Designing a nanobody against a Planctomycetaceae DUF4351 protein

An isoleucine sits one residue from the C-terminus of the target, a DUF4351 domain-containing protein from a Planctomycetaceae bacterium. It belongs to a site of helices and loops where hydrophobic and charged side chains mix. Every structure and binding outcome here is computed, and none comes from experiment.

Target: MKESVTYQAILKEGREEGREEGREEGREEEARRILLALGTKRFGKPSTKVRRTVASITEPAVFEGLATRMLDVKSWADLLAQIE

Starting nanobody: QVQLQESGGGLVQAGGSLRLSCAASGRAIWLFDVGWYRQAPGKERELVATISIGGSTDYADSVRGRFTIARDNAKNTVYLQMNSLNPEDTAVYYCNAKQTYRRGSRPENYWGQGTQVTVSS

Co-folded model of the target and the binder:
């Protein structure tokens, strides 16, 4: 099919754009999951308020900073005090 | 709410150096994208340097290689090291902190009052 080469090029372009968007969303979701897992191990089950605060964060760098600071505090409340 | 206080400005001879400080209170400065801006008399305020939440830095072409922005989280302070100053660097320097990392929240944008830098020939 002589249209196949052009069609495949269009599909490849769309997959690359979708892959980049999914990669950014994946970084946010992965960072959130890791923070929640580490915090649960150290501080126990997060409250509804803690889960809502963590869910509202969209920047992976914030999750990374919180994870680093987790060793310096004793509770979810102390960890998240600066967020709001 | 965060409050920003600039300091370290003054009069310096051309070729000299100054270090500006932007001390934050109320909230941790590492949670903000922080920028230094400057405004000379009769000119528009212009971006000089930025440091992102993740620590990435960027500079205006006119200061690249001469100025360095850095963050000290323990002191809750962002610095602007200014070397090889020339008279065209004379301006009021302002610290700015922006926060957009929260879903469903309004962007936050805070300014200090500014510190004067005067470079004499």
């Amino acid at each position: 099919m002589k249209e196949s080469v052009t069609y495949q090029a269009i599909l490849k372009e769309g997959r690359e754009e979708g892959r980049e968007e999914g990669r950014e969303e994946g970084r946010e979701e992965e960072a959130r999951r890791i923070l929640l897992a580490l915090g649960t191990k150290r501080f126990g089950k997060p409250s509804t308020k803690v889960r809502r605060t963590v869910a509202s964060i969209t920047e992976p760098a914030v999750f990374e900073g919180l994870a680093t600071r987790m060793l310096d505090v004793k509770s979810w409340a102390d960890l998240l005090a600066q967020i709001e | 709410q965060v409050q920003l206080q600039e300091s370290g400005g003054g009069l310096v001879q051309a070729g000299g150096s100054l270090r500006l400080s932007c001390a934050a209170s109320g909230r941790a400065i590492w949670l903000f994208d922080v920028g230094w801006y400057r405004q000379a008399p009769g000119k528009e305020r212009e971006l000089v340097a930025t440091i992102s939440i993740g620590g990435s830095t960027d500079y205006a072409d006119s200061v690249r290689g001469r100025f360095t922005i850095a963050r000290d989280n323990a002191k809750n302070t962002v610095y602007l090291q200014m070397n090889s100053l020339n008279p065209e660097d004379t301006a009021v320097y302002y610290c700015n902190a922006k926060q957009t990392y929260r879903r469903g929240s309004r962007p936050e944008n805070y300014w200090g009052q500014g510190t004067q830098v005067t470079v004499s020939s």

Numbering runs sequentially along each chain, without an antibody scheme. The isoleucine is target I83, contacted by binder L31, Y101 and R102. Each design makes one swap in the best binder so far.

1. Problem: Binder R102, in CDR3, hydrogen-bonds to target S56 and rests against I83. Does R102L bring stronger predicted binding than the start? Solution: Yes, and the swap is kept. Leucine gives up the hydrogen bond but touches both target I57 and I83, which probably suit a compact hydrophobic partner.

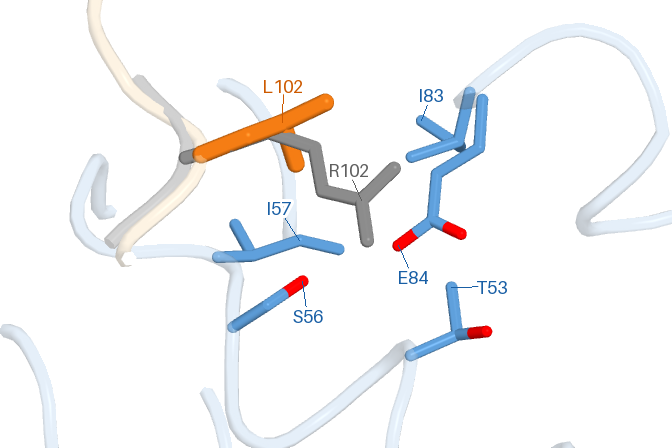
R102L, with the old side chain gray, the new one orange, and target residues including S56, I57 and I83 blue. The close-ups each come from a single predicted structure, whose polar contacts are dashed; the discussion ignores those that don't recur across predictions.

2. Problem: Binder L102 now lies against target I57 and I83. Does L102Y weaken or strengthen predicted binding? Solution: It weakens it greatly, and no reliable pose emerges. The ring may be too bulky here.

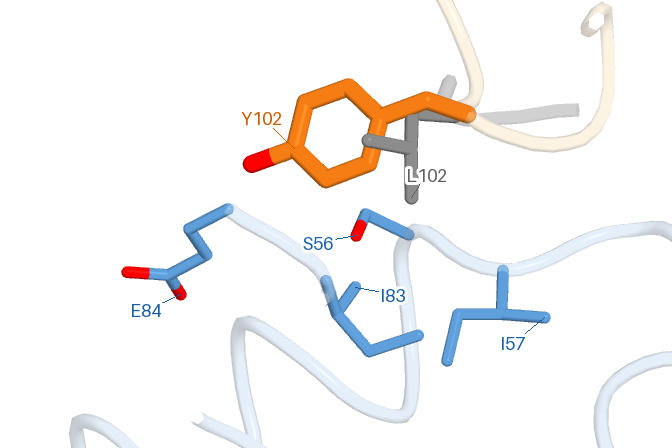
L102Y near target I57 and I83.

3. Problem: Binder Y101, in CDR3, contacts target E59 and V62 while its backbone hydrogen-bonds to T58. How would Y101V change engagement? Solution: Predicted engagement falls sharply, and the binder's placement is uncertain. Valine may be too short to replace the ring.

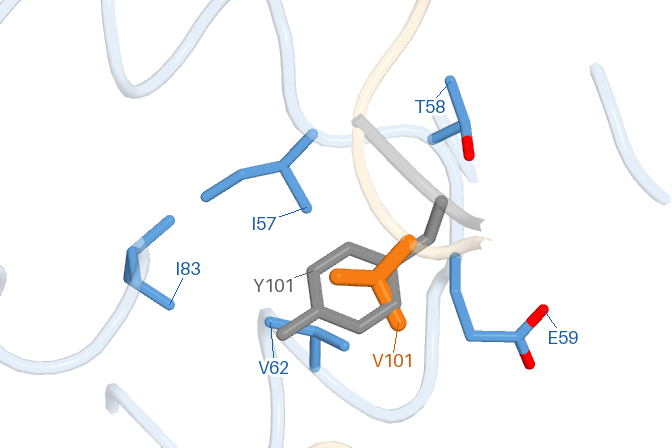
Y101V near target T58, E59 and V62.

4. Problem: Binder Y101 sits against target E59 and V62. Does Y101E give stronger predicted binding than the best design so far? Solution: No, it is far weaker, without a dependable pose. Glutamate probably offers V62 little and may repel E59.

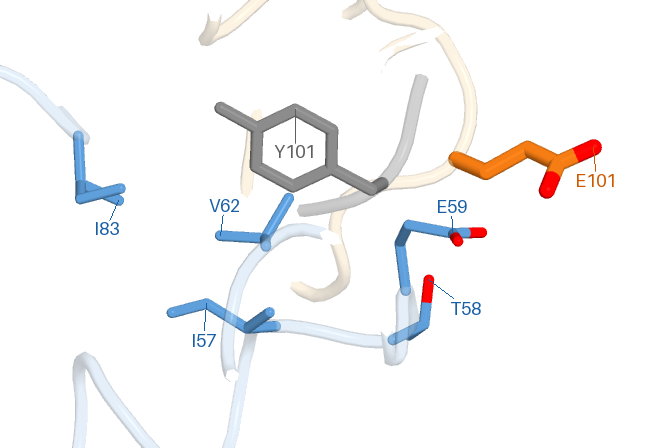
Y101E laid onto the earlier design's pose, near target E59 and V62.

5. Problem: Binder R103, in CDR3, forms a salt bridge with target E28, near the like-charged R32. It hydrogen-bonds to the A55 and S56 backbones and leans on S56 and T58. Does R103Q weaken or strengthen predicted binding? Solution: It weakens it greatly. Glutamine keeps the S56 and T58 contacts but loses E28 and A55, suggesting that positive charge matters.

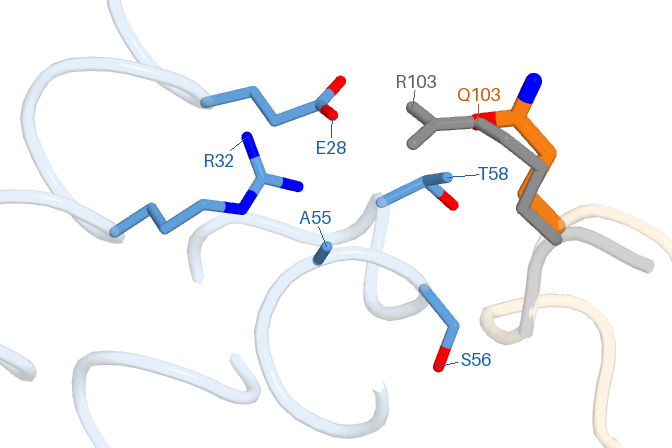
R103Q near target E28, R32, A55 and S56.

6. Problem: Binder Y101 touches target T58, E59 and V62. How would Y101H change engagement? Solution: Modelled engagement is much weaker. Histidine retains the T58 bonds and the E59 contact but misses V62, so a larger, less polar ring seems necessary.

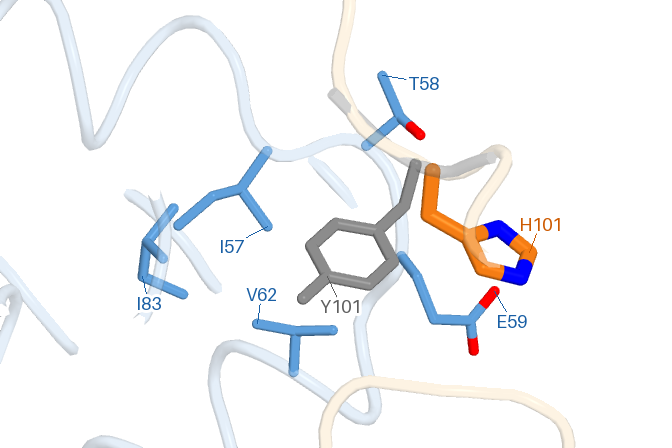
Y101H near target T58, E59 and V62.

7. Problem: Binder Q99, in CDR3, has no lasting target contact. Does Q99P bring stronger predicted binding? Solution: No, it is far weaker. Proline makes no steady contact either, but binder Y101 shifts from target E59 to I83, and binder L102 loses both isoleucines. Proline probably distorts the loop.

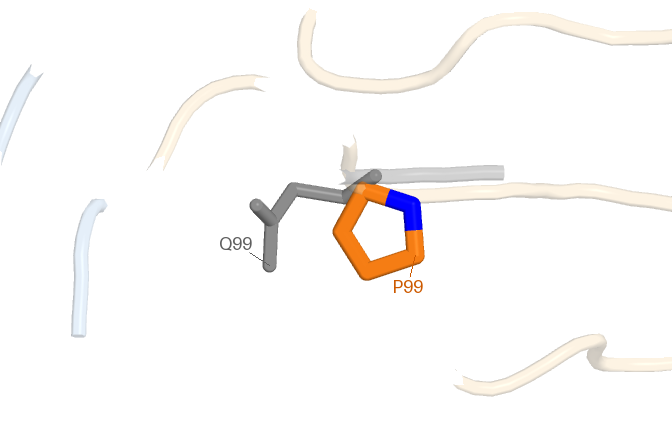
Q99P, with no target residue close enough to draw.

8. Problem: Binder R27, in CDR1, hydrogen-bonds to the backbone of target Q82 and I83. Does R27Y weaken or strengthen predicted binding? Solution: It weakens it substantially. Tyrosine lies against target Q82 and E84 without those bonds, and binder L102 loses I83. Surface contact apparently cannot replace arginine's hydrogen bonds.

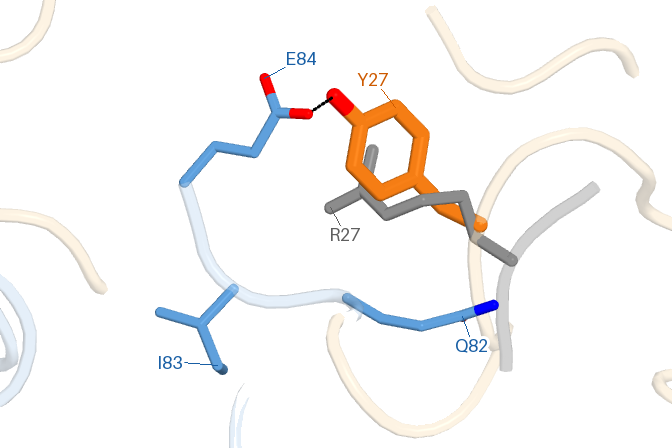
R27Y near target Q82, I83 and E84.

9. Problem: Binder R27 bonds to the backbone at the target's C-terminal end. How would R27D change engagement? Solution: Predicted engagement drops steeply, with no trustworthy pose. Aspartate cannot donate those bonds and may be repelled by target E84.

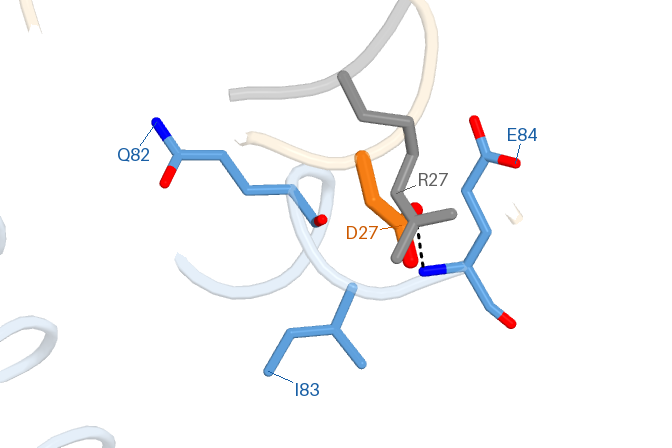
R27D near target Q82, I83 and E84.

10. Problem: The ring of binder Y101 meets target E59 and V62. Does Y101S bring stronger predicted binding? Solution: No, it is much weaker, and the pose is unresolved. Serine keeps a hydroxyl but lacks the ring, which again seems to be what counts.

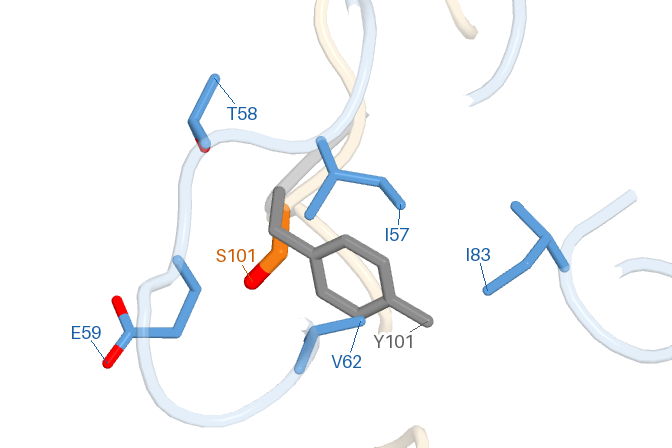
Y101S near target T58, E59 and V62.

11. Problem: Binder R106, in CDR3, makes no steady target contact. Does R106P weaken or strengthen predicted binding? Solution: It strengthens it, and joins R102L in the best design so far. Proline has no steady contact either, so contacts do not explain the gain. It may stiffen the loop in a useful shape.

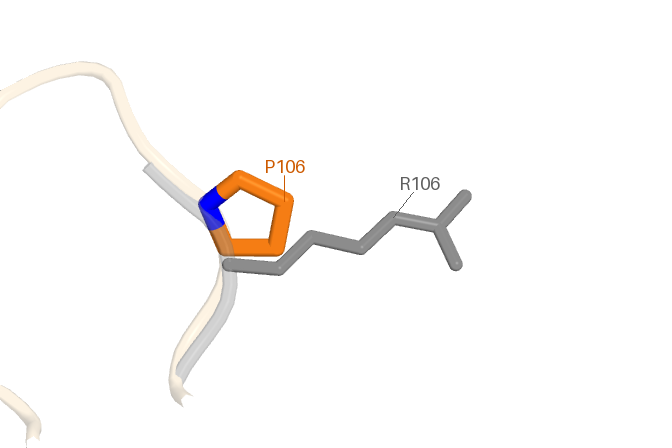
R106P, with no target residue close enough to draw.

12. Problem: Binder G104, in CDR3, has no persistent target contact. How would G104D change engagement? Solution: Predicted engagement weakens. Aspartate grazes target S56, which binder L102 now also touches. The loop may need glycine's flexibility, or the added charge may be unwelcome.

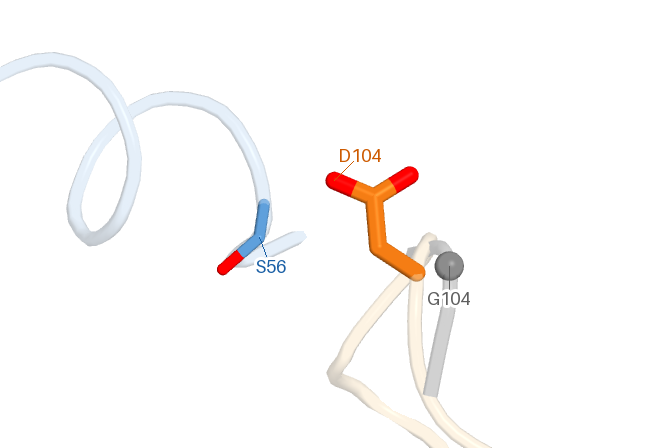
G104D near target S56.

13. Problem: Binder D33, in CDR1, does not steadily touch the target. Does D33N bring stronger predicted binding? Solution: No, it roughly matches the best design so far, and D33 stays. Asparagine also remains clear of the target, so this charge seems to matter little.

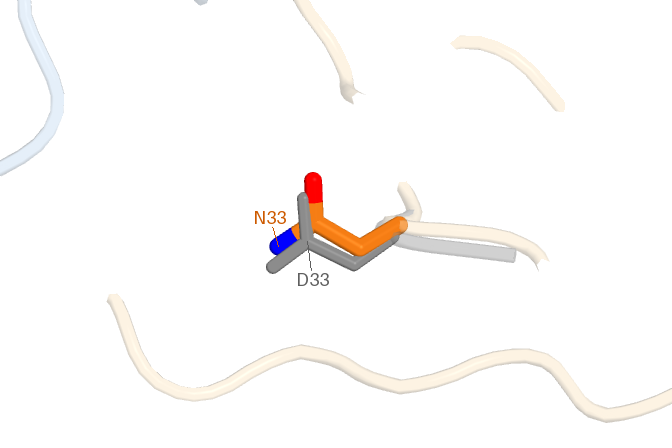
D33N, with no target residue close enough to draw.

14. Problem: Binder R103 reaches target E28 and A55 as well as S56 and T58. Does R103V weaken or strengthen predicted binding? Solution: It weakens it greatly. Like glutamine, valine holds only S56 and T58, which again points to the missing charge.

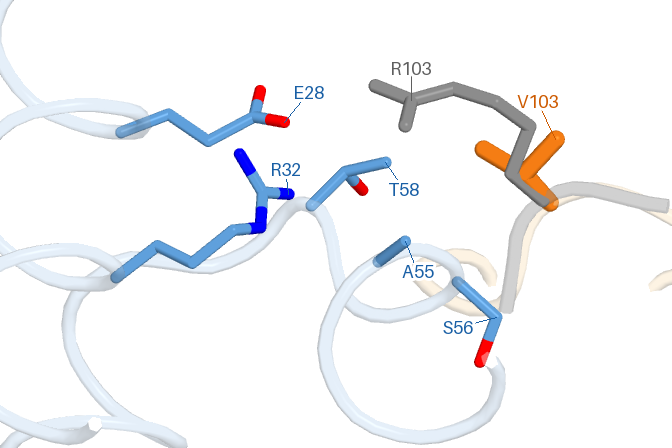
R103V near target E28, A55, S56 and T58.

15. Problem: Binder Q99 still lacks a steady target partner. How would Q99R change engagement? Solution: It strengthens predicted engagement and is carried forward. Arginine hydrogen-bonds to the target I83 backbone, binder R27 trades that backbone for E84's, and binder Y101 gains target I57. The long, positive side chain probably suits the acidic chain end.

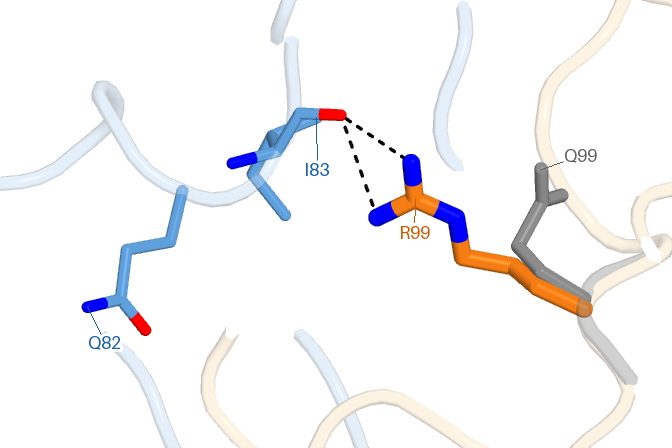
Q99R near target Q82 and I83.

16. Problem: Binder G54, in CDR2, just brushes target A61. Does G54S bring stronger predicted binding? Solution: No, it is about level, and G54 stays. Serine makes the same faint contact, apparently fitting without adding anything.

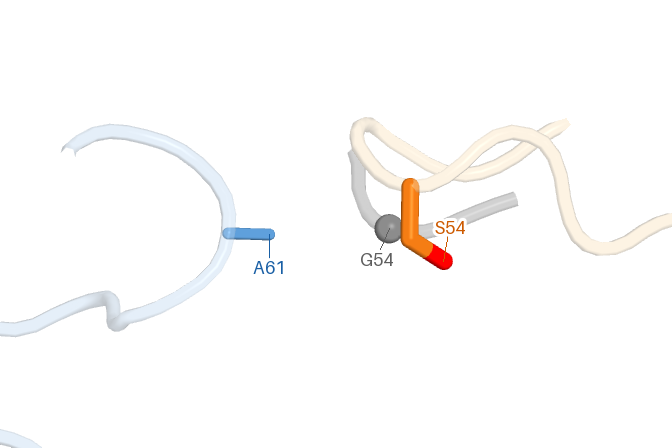
G54S near target A61.

17. Problem: Binder L102 contacts target I57 and I83, now with R99 nearby in its own loop. Does L102R weaken or strengthen predicted binding? Solution: It weakens it greatly. Arginine hydrogen-bonds to target S56 and the I83 backbone and forms a salt bridge with E84. However, both it and binder Y101 lose target I57, and binder R27 loses its E84 bond. The polar gains apparently cannot repay those losses.

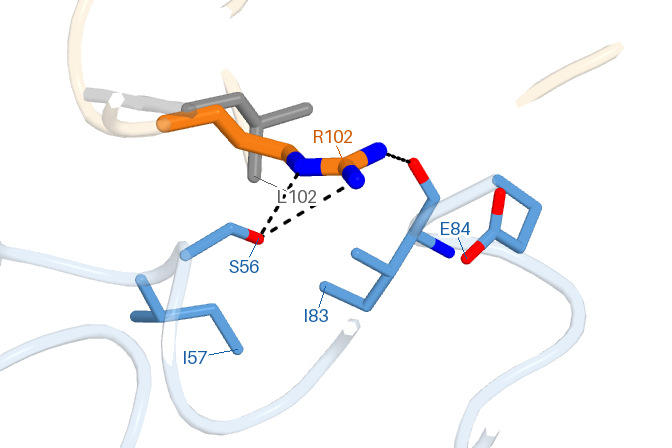
L102R near target S56, I57, I83 and E84.

18. Problem: Binder R103 pairs with target E28 and bonds to the A55 backbone. How would R103K change engagement? Solution: Predicted engagement is essentially unchanged, and R103 stays. Lysine keeps only the S56 and T58 contacts, just as glutamine and valine do, so contacts do not explain the difference. Positive charge probably matters more than the specific salt bridge.

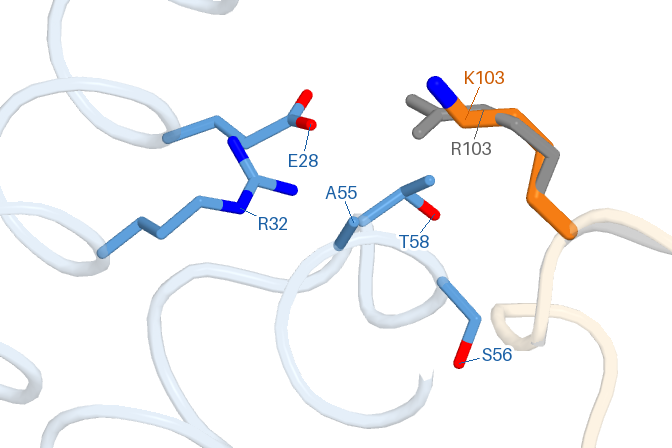
R103K near target E28, R32, A55 and S56.

The best design overall is Q99R+R102L+R106P. It has a confidently modelled interface and is predicted to bind far better than the start.

Final nanobody: QVQLQESGGGLVQAGGSLRLSCAASGRAIWLFDVGWYRQAPGKERELVATISIGGSTDYADSVRGRFTIARDNAKNTVYLQMNSLNPEDTAVYYCNAKRTYLRGSPPENYWGQGTQVTVSS

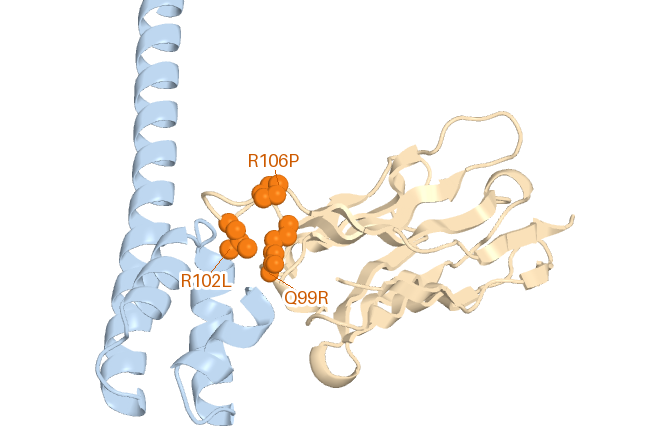
The final complex, with the target pale blue, the binder pale orange and the changed side chains as orange spheres.

The predictions favor a hydrophobic center flanked by positive charge. At binder position 101, they favor tyrosine against target I57, E59 and V62, with its backbone bonded to T58. Position 102 does best with leucine against target I57 and I83, and position 103 with arginine or lysine near target E28. Arginines at binder 27 and 99 hold the backbone of target Q82 to E84, and proline at binder 106 helps without steady contact. Binder W30, L31 and I53 cover target V62, G65, L66, R69, I83 and A61 between them, but their importance is untested.

In the binder, the predictions argue against smaller side chains at 101, tyrosine or arginine at 102, neutral residues at 103, tyrosine or aspartate at 27, proline at 99 and aspartate at 104.